The target is a META domain-containing protein from Tellurirhabdus.

Target sequence: MIRAFLMTLVAAVLMSLSNCERNEESVVPADPTKLSGEWKLVEPASAYEVTLKLEVDPAAQTIAGVTPFKVSGRSSVNQYFALASFGSSAQEGTNPGNGVSVGVIGATKMAGPPEAMQFETEYFNNLKAVSRYELTSRNRLRLLYNGSKSGVLIYEKTK

Starting binder sequence: DRDDDDDRRRERERRRRREREYRRFEKLMEEFIEKLMKKRKKKGDDDPPIIWYIEFEFPDNRPDGDPGFKPDRVKTFVPFVPTKMKKDKKQ

Predicted complex (target, then binder):
């Protein structure tokens, strides 16, 4: 009897402690209309000002559940551009409207230090492999990629 | 055969889609280059930019996701000459 009561009390206390999270950045429902604007990469951390600008592409055909974007920005050394579609169809598996398809990336071809060039190569490889996105309650954009490595690019919106 | 006709129709539709996406990309590339050239002129930089090229490739993870043969995939290294240099170029 006493052991059964102690186990009940411990379980109640543990549930109470688990409700005391103060870091409350959560994923919000996918909404491509909130993607437009300028973003700055914050993860992975680096010495570089890596940027991502998203503009809705008015020349694209409208497909239900898919928002076409023009992408531009700066990597570590070069400026780049691409086309992307956000909110990919269910045809891309079980993604509930948070899919991403990034097309061909074009960039300037300036040379830089080897470390910067390696960072840029990895950034473009990861960006090309992005397949899903998440927006967070703290207005961060997370681009999830699954190529030779899986990971996430995390951006904060800038003005 | 009706199945063959349906396959040909689907292939033509895929080809037209790829062509539209390619044209959208070309337009984006031209806009990007024009913005770069305007920025260089504002800084008083009269030197032509370093010639650069763009590799065209349609990603396999596009929404239509057709795994079929892709003979229309464009993979071109285009040395870009700025618009001002295009007007001055002599062949």
């Amino acid at each position: 009897m006493i052991r059964a009561f102690l186990m009940t009390l411990v379980a109640a206390v543990l549930m109470s402690l688990s409700n005391c999270e103060r870091n409350e950045e959560s994923v919000v429902p996918a909404d491509p209309t909130k993607l437009s604007g300028e973003w700055k990469l914050v993860e992975p951390a680096s010495a570089y000002e890596v940027t991502l600008k998203l503009e809705v592409d008015p020349a694209a055909q409208t497909i239900a559940g898919v928002t076409p974007f023009k992408v531009s920005g700066r990597s570590s050394v070069n400026q780049y551009f691409a086309l992307a579609s956000f909110g990919s169809s269910a045809q891309e598996g079980t993604n509930p409207g948070n899919g991403v398809s990034v097309g061909v990336i074009g960039a300037t071809k300036m040379a830089g230090p080897p470390e910067a060039m390696q960072f840029e190569t990895e950034y473009f490889n990861n960006l090309k492999a992005v397949s899903r996105y998440e927006l967070t309650s703290r207005n961060r954009l997370r681009l999830l990629y699954n190529g030779s490595k899986s990971g996430v690019l995390i951006y904060e919106k800038t003005k | 055969d009706r199945d063959d006709d349906d396959d040909r129709r689907r292939e033509r539709e895929r080809r037209r889609r790829r062509e539209r996406e390619y044209r959208r990309f070309e337009k984006l590339m031209e806009e990007f280059i024009e913005k770069l050239m305007k920025k260089r002129k504002k800084k008083g930089d009269d030197d032509p930019p370093i010639i650069w090229y763009i590799e065209f490739e349609f990603p396999d993870n596009r929404p239509d996701g057709d795994p079929g043969f892709k003979p229309d995939r464009v993979k071109t290294f285009v040395p870009f000459v700025p618009t001002k240099m295009k007007k001055d170029k002599k062949q």

All structures and outcomes here are computed predictions, and none has been checked by experiment.

What happens when the binder takes the substitutions Phe25Tyr and Glu57Pro? Phe25, in its first helix, rests against the target's Phe81 and Val104, while loop residue Glu57 only grazes Val104. Predicted binding is essentially unchanged, and the starting design stays. Tyr25 keeps both contacts and adds a hydrogen bond to the backbone of target Gly106, and Pro57 settles against Val104, but together they bring no net gain.

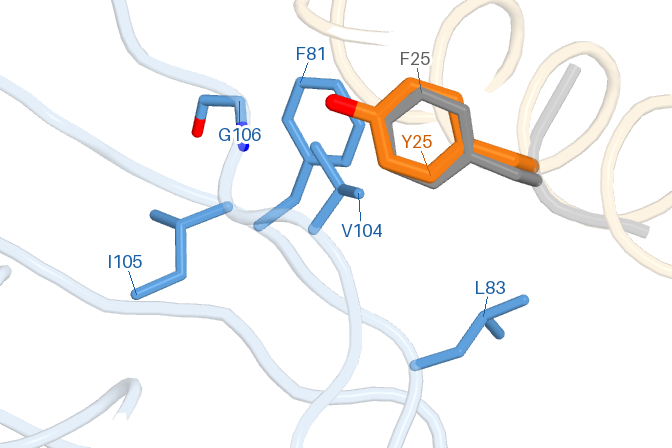
Phe25Tyr beside target Phe81, Val104 and Gly106, with the old side chain gray, the new one orange and target residues blue. Dashes in these pictures mark polar contacts in a single prediction; the description keeps to bonds found in a majority of the models.

How does the helix respond to Glu21Ile with Met29Pro? Glu21 brushes target Leu83, and Met29 lies against target Phe81. The pair scores below the starting design and is dropped. No reliable bound arrangement emerges. Proline lacks the backbone NH that a helix uses for hydrogen bonding, making it the likelier cause, although this round does not separate the two substitutions.

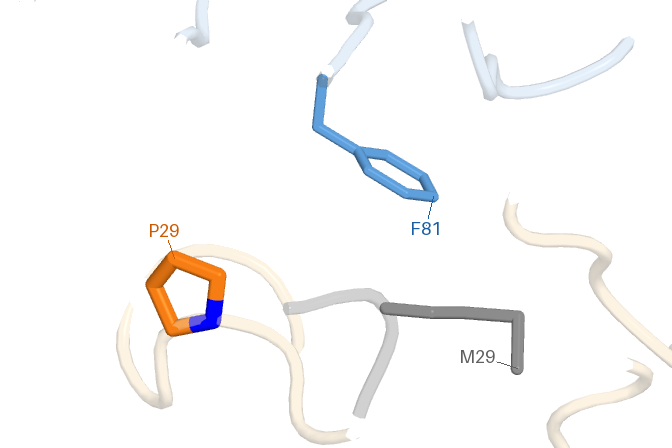
Met29Pro near target Phe81, with the variant laid onto the earlier design's pose.

What do Leu36Arg and Glu55Ile do together? Helix residue Leu36 just reaches target Gln79 and Thr108, and loop residue Glu55 has no lasting partner. The combination is predicted to be neutral and is not kept. Arg36 hydrogen-bonds to Gln79, while Ile55 meets target Lys109 and pairs its backbone with target Ala107. Added contacts alone evidently do not guarantee a better design.

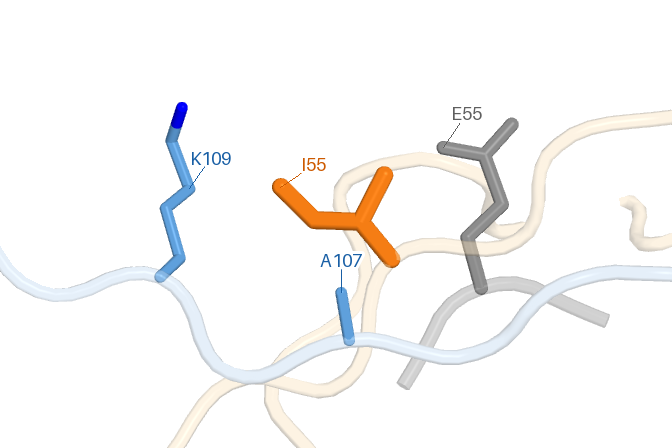
Glu55Ile with target Ala107 and Lys109, the old binder laid onto the new pose.

Does Asn61Gln matter? Asn61 sits in a binder loop without a regular contact on the target. The variant scores about level with the starting design, which remains in place. The longer amide finds no partner either, which probably explains the indifference.

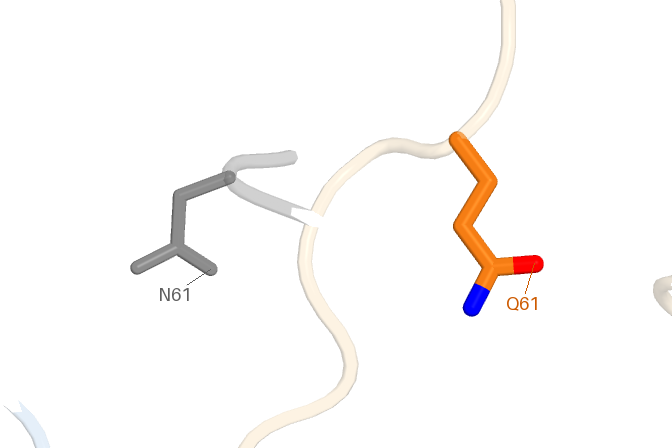
Asn61Gln, with the old binder laid onto the new pose and no target residue near enough to draw.

What follows from Arg24Val and Phe56Tyr? Helix residue Arg24 forms a salt bridge with target Asp57 and leans on Ala60 and Leu83, while Phe56, in a loop, skims target Val104. Predicted binding is reduced, and the pair is discarded. The binder can no longer be placed with confidence. Valine has neither the charge nor the reach for the salt bridge, a plausible cause, though Tyr56 may contribute.

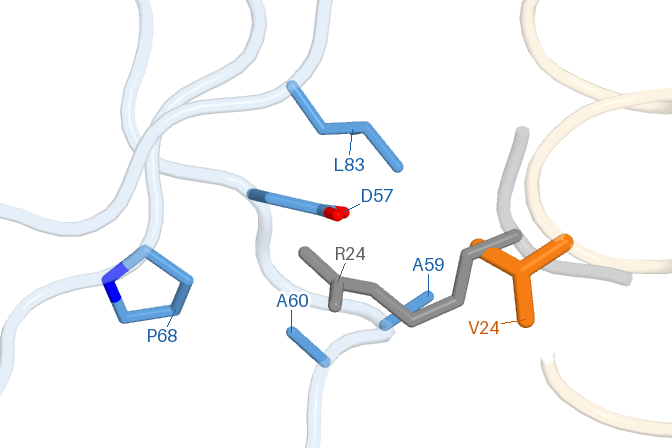
Arg24Val among target Asp57, Ala59, Ala60 and Leu83.

How does Leu36Arg fare alongside Pro59Leu? Leu36 lightly touches target Gln79 and Thr108, and loop residue Pro59 makes no consistent contact. This round scores far below the starting design and is set aside, with no dependable pose. Since Arg36 is tolerated alongside Ile55, suspicion falls on losing a proline that may shape the loop. Ile55 could, however, have masked a cost of Arg36.

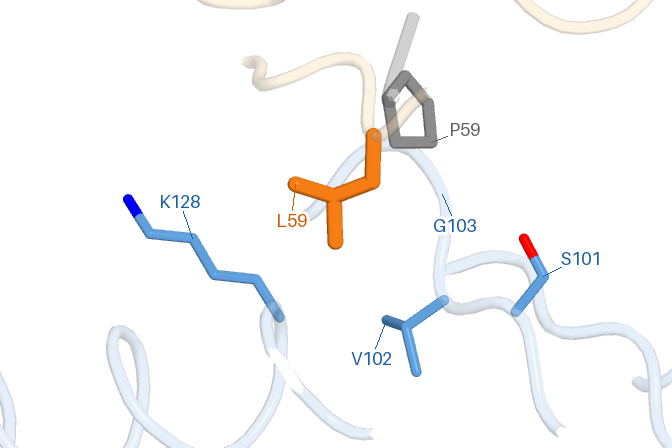
Pro59Leu near target Ser101, Val102, Gly103 and Lys128.

What does the charge reversal Arg17Glu do? Arg17 lies in the first helix and has no stable contact with the target. The substitution is predicted to boost binding, giving a new best design so far. Glu17 has no partner either, but the binder shifts: Arg24 reaches target Ala59, Phe58 meets target Val104, and Glu57 pairs its backbone with target Ile105. The effect seems indirect, perhaps through easing repulsion in an arginine-rich stretch of helix.

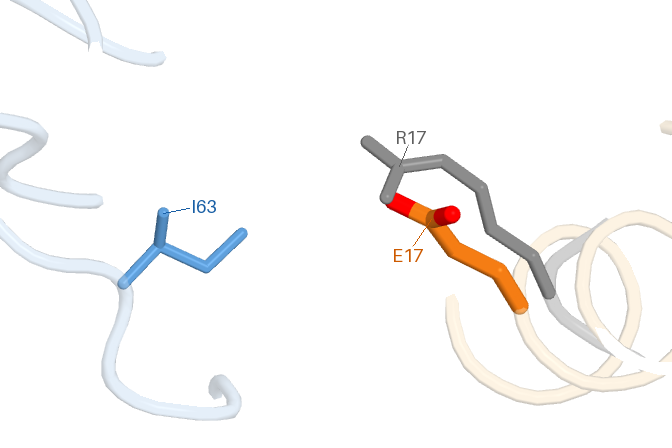
Arg17Glu with target Ile63.

With Glu17 in place, what comes of the loop substitutions Phe56Asn and Asp60Glu? Phe56 now covers target Val104 and Gly106, and Asp60 lies against target Lys128, sharing a backbone hydrogen bond with it. Predicted binding is improved, and both are carried forward. Asn56 hydrogen-bonds to the backbone of target Val102, Glu60 lets go of the target, and in the shifted pose binder Ile50 pairs with the backbone of target Lys109. A small polar residue may suit the exposed backbone here, but neither substitution can be credited alone.

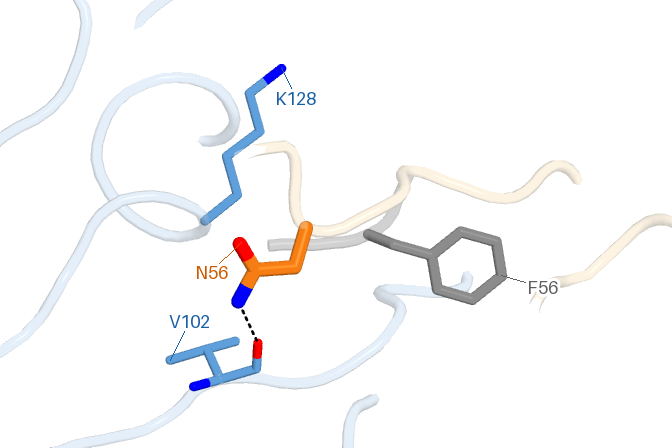
Phe56Asn with target Val102 and Lys128, the old binder laid onto the new pose.

What is the effect of Phe25Leu with Ile50Thr? Phe25 sits on target Phe81 and Val104. Ile50, just before the binder's strand, holds target Lys109 by both packing and a backbone hydrogen bond. The pair is predicted to be strongly deleterious and is rejected. Leu25 keeps the same partners, while Thr50 retains only the hydrogen bond. Lost nonpolar surface at either position could be responsible.

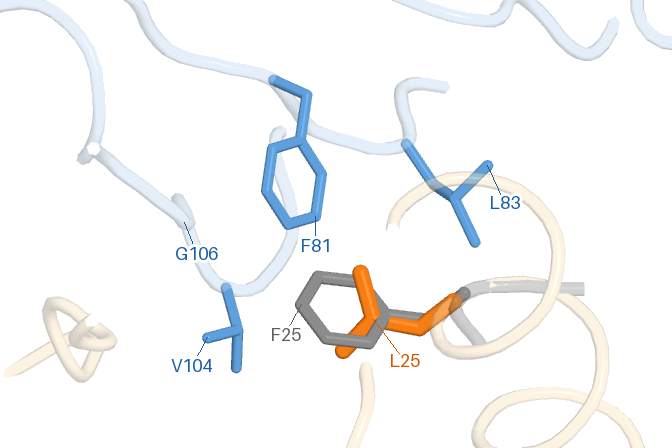
Phe25Leu against target Phe81, Leu83, Val104 and Gly106.

How does the loop take Glu57Leu and Phe58Ile? At this stage Glu57 forms a salt bridge with target Lys128, and Phe58 rests on target Ala129 and Gly147. The variant scores below the best design so far and is not retained. The pose moves, and neither new residue keeps hold of the target. Aliphatic side chains probably cannot replace the charge, the broad ring, or both.

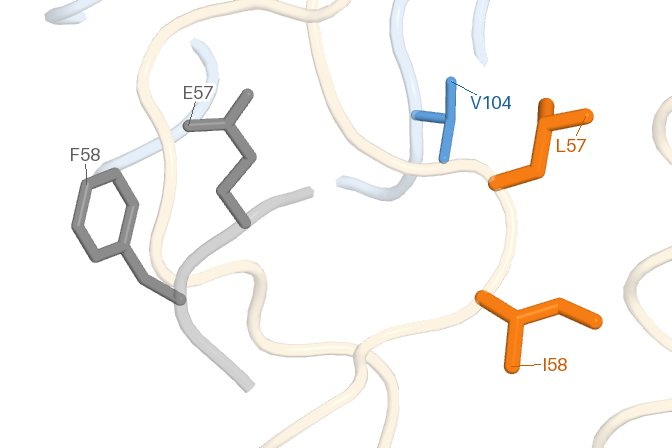
Phe58Ile and Glu57Leu with target Val104, the old binder laid onto the new pose.

What about two aromatic substitutions, Arg40Tyr and Asn61Phe? Helix residue Arg40 grazes target Met110, while Asn61 now touches target Ser131 and hydrogen-bonds to the backbone of Ala129. Together they are predicted to diminish binding sharply, so neither stays. Tyr40 still only grazes Met110, but Phe61 moves to target Val66, Ser85 and Ser101, and binder Ile51 loses target Phe81 and Ala107. The ring, unable to make the amide's hydrogen bond, may pull the binder into a poorer position, though Tyr40 is not ruled out.

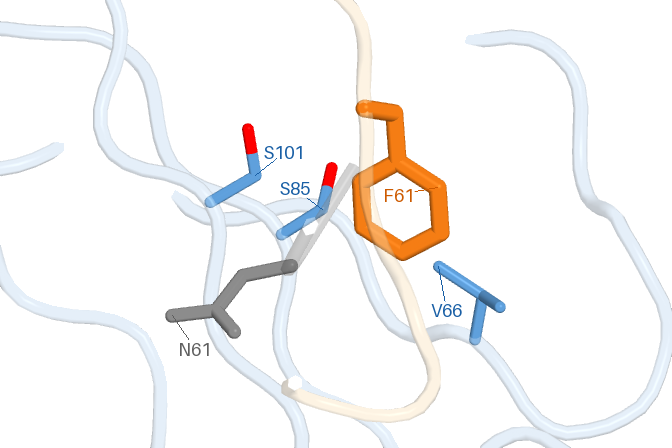
Asn61Phe with target Val66, Ser85 and Ser101, the old binder laid onto the new pose.

What does Trp52Leu change in the binder's strand? Trp52 lies across target Ala107 and Lys109, pairs its backbone with Ala107 and hydrogen-bonds to the backbone of Thr108. Predicted binding is reduced, so tryptophan remains. Leu52 touches only Thr108, and the backbone bonds to Lys109 and Ala107 pass from binder positions 50 and 52 to 51 and 53. This slip suggests that the large indole helps hold the strands in register.

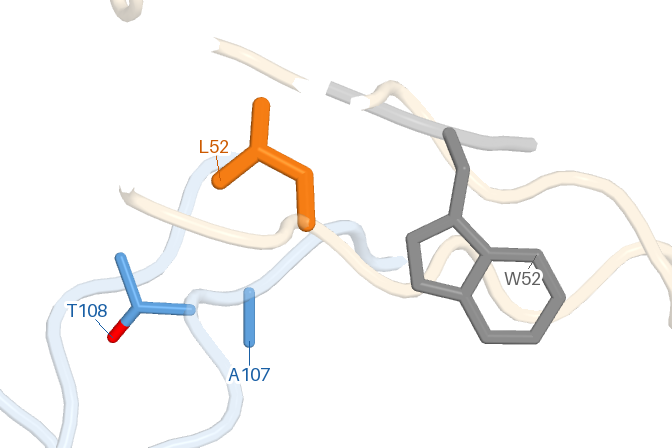
Trp52Leu with target Ala107 and Thr108, the old binder laid onto the new pose.

Further along the strand, how does Ile54Tyr do? Ile54 contacts target Ile105 and Phe124 and shares a backbone hydrogen bond with Ile105. The substitution is predicted to be neutral and is not adopted. Tyr54 merely brushes target Val104 and Ile105, but binder Trp52 picks up Phe124, which may offset the loss.

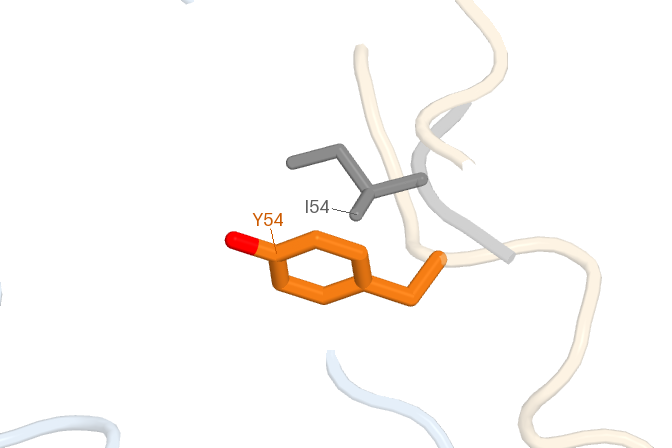
Ile54Tyr, with the old binder laid onto the new pose and no target residue close enough to show.

What happens when Phe32Val shrinks a helix side chain? Phe32 spreads over target Gln79, Tyr80, Phe81 and Thr108. The variant scores above the best design so far and replaces it. Val32 touches only Phe81, while binder Phe25 gains target Leu83, Trp52 gains target Phe124, and Asn56 trades its hydrogen bond for contact with target Gly103. The contacts do not clearly explain the gain, but less bulk may let the helix and strand settle better.

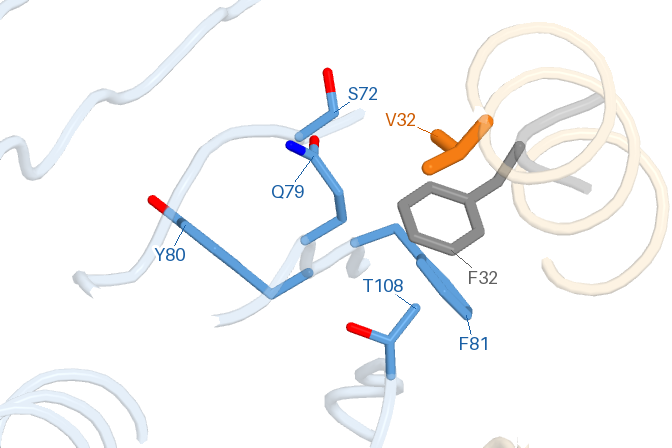
Phe32Val among target Gln79, Tyr80, Phe81 and Thr108.

With Val32 adopted, how does Tyr53Asp fare? Tyr53, in the strand, covers target Val104 and Gly106. Predicted binding is greatly reduced, and tyrosine is kept. Asp53 hardly reaches Val104 and Ile105, the pose shifts, and binder Ile51, Trp52 and Asn56 all lose contacts. A short, charged side chain is probably a poor match for this nonpolar patch.

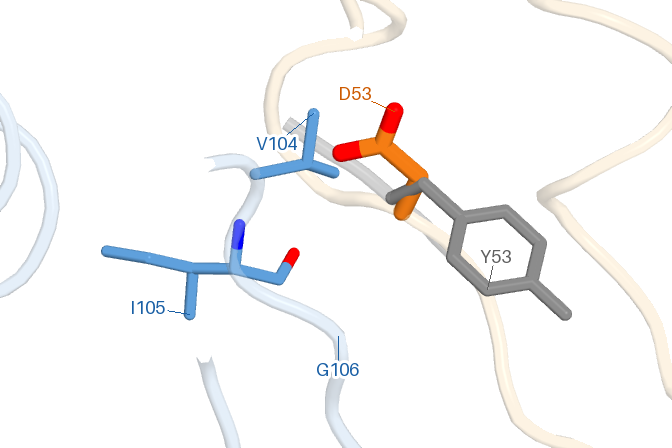
Tyr53Asp beside target Val104, Ile105 and Gly106.

What does Ile51Pro do to the same strand? Ile51 nestles against target Ala107 and Thr108. The result scores far below the best design so far and is discarded. Pro51 takes over target Lys109 from Ile50, and Trp52 loses its backbone bond to Ala107. Proline's constrained backbone likely distorts the strand pairing.

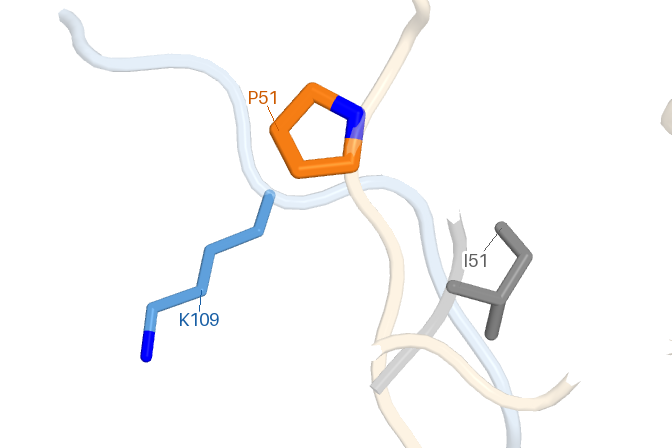
Ile51Pro with target Lys109, the old binder laid onto the new pose.

The best design overall carries Arg17Glu, Phe32Val, Phe56Asn and Asp60Glu. It scores far above the starting design, and its interface is predicted with confidence.

Final binder sequence: DRDDDDDRRRERERRREREREYRRFEKLMEEVIEKLMKKRKKKGDDDPPIIWYIENEFPENRPDGDPGFKPDRVKTFVPFVPTKMKKDKKQ

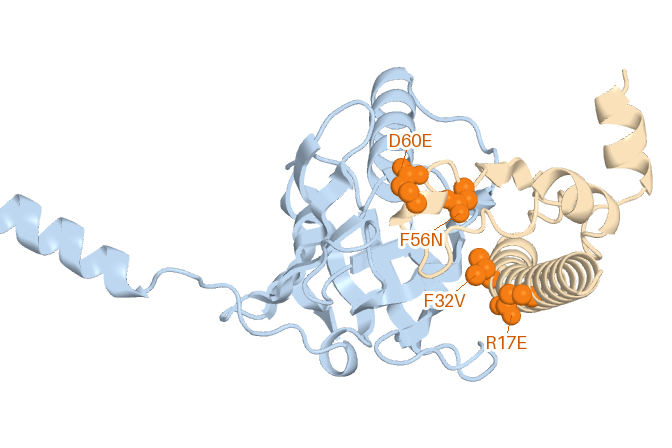
The final complex, with the target pale blue, the binder pale orange and side chains that differ from the start as orange spheres.

The predictions favor a binder that covers the target's Phe81, Leu83 and Val104 with a nonpolar helix face, here Phe25, Leu28, Met29 and Val32, with valine preferred to phenylalanine at 32. Beside that face, binder Arg24 and Glu31 form salt bridges with target Asp57 and Lys70. Glutamate is preferred to arginine at binder position 17, despite making no steady contact.

They also favor a strand paired with target residues 105 to 109 through the backbones of binder positions 50, 52 and 54. Single substitutions support isoleucine at 51 and large aromatics at 52 and 53, whereas 54 tolerates tyrosine. In the following loop, less certain evidence from paired substitutions points to asparagine at 56, an acid at 57 facing target Lys128, a ring at 58, proline at 59 and a polar amide at 61. The predictions argue against proline within the helix or strand, a negative charge at 53, and trading the salt-bridging residues at 24 and 57 for nonpolar ones.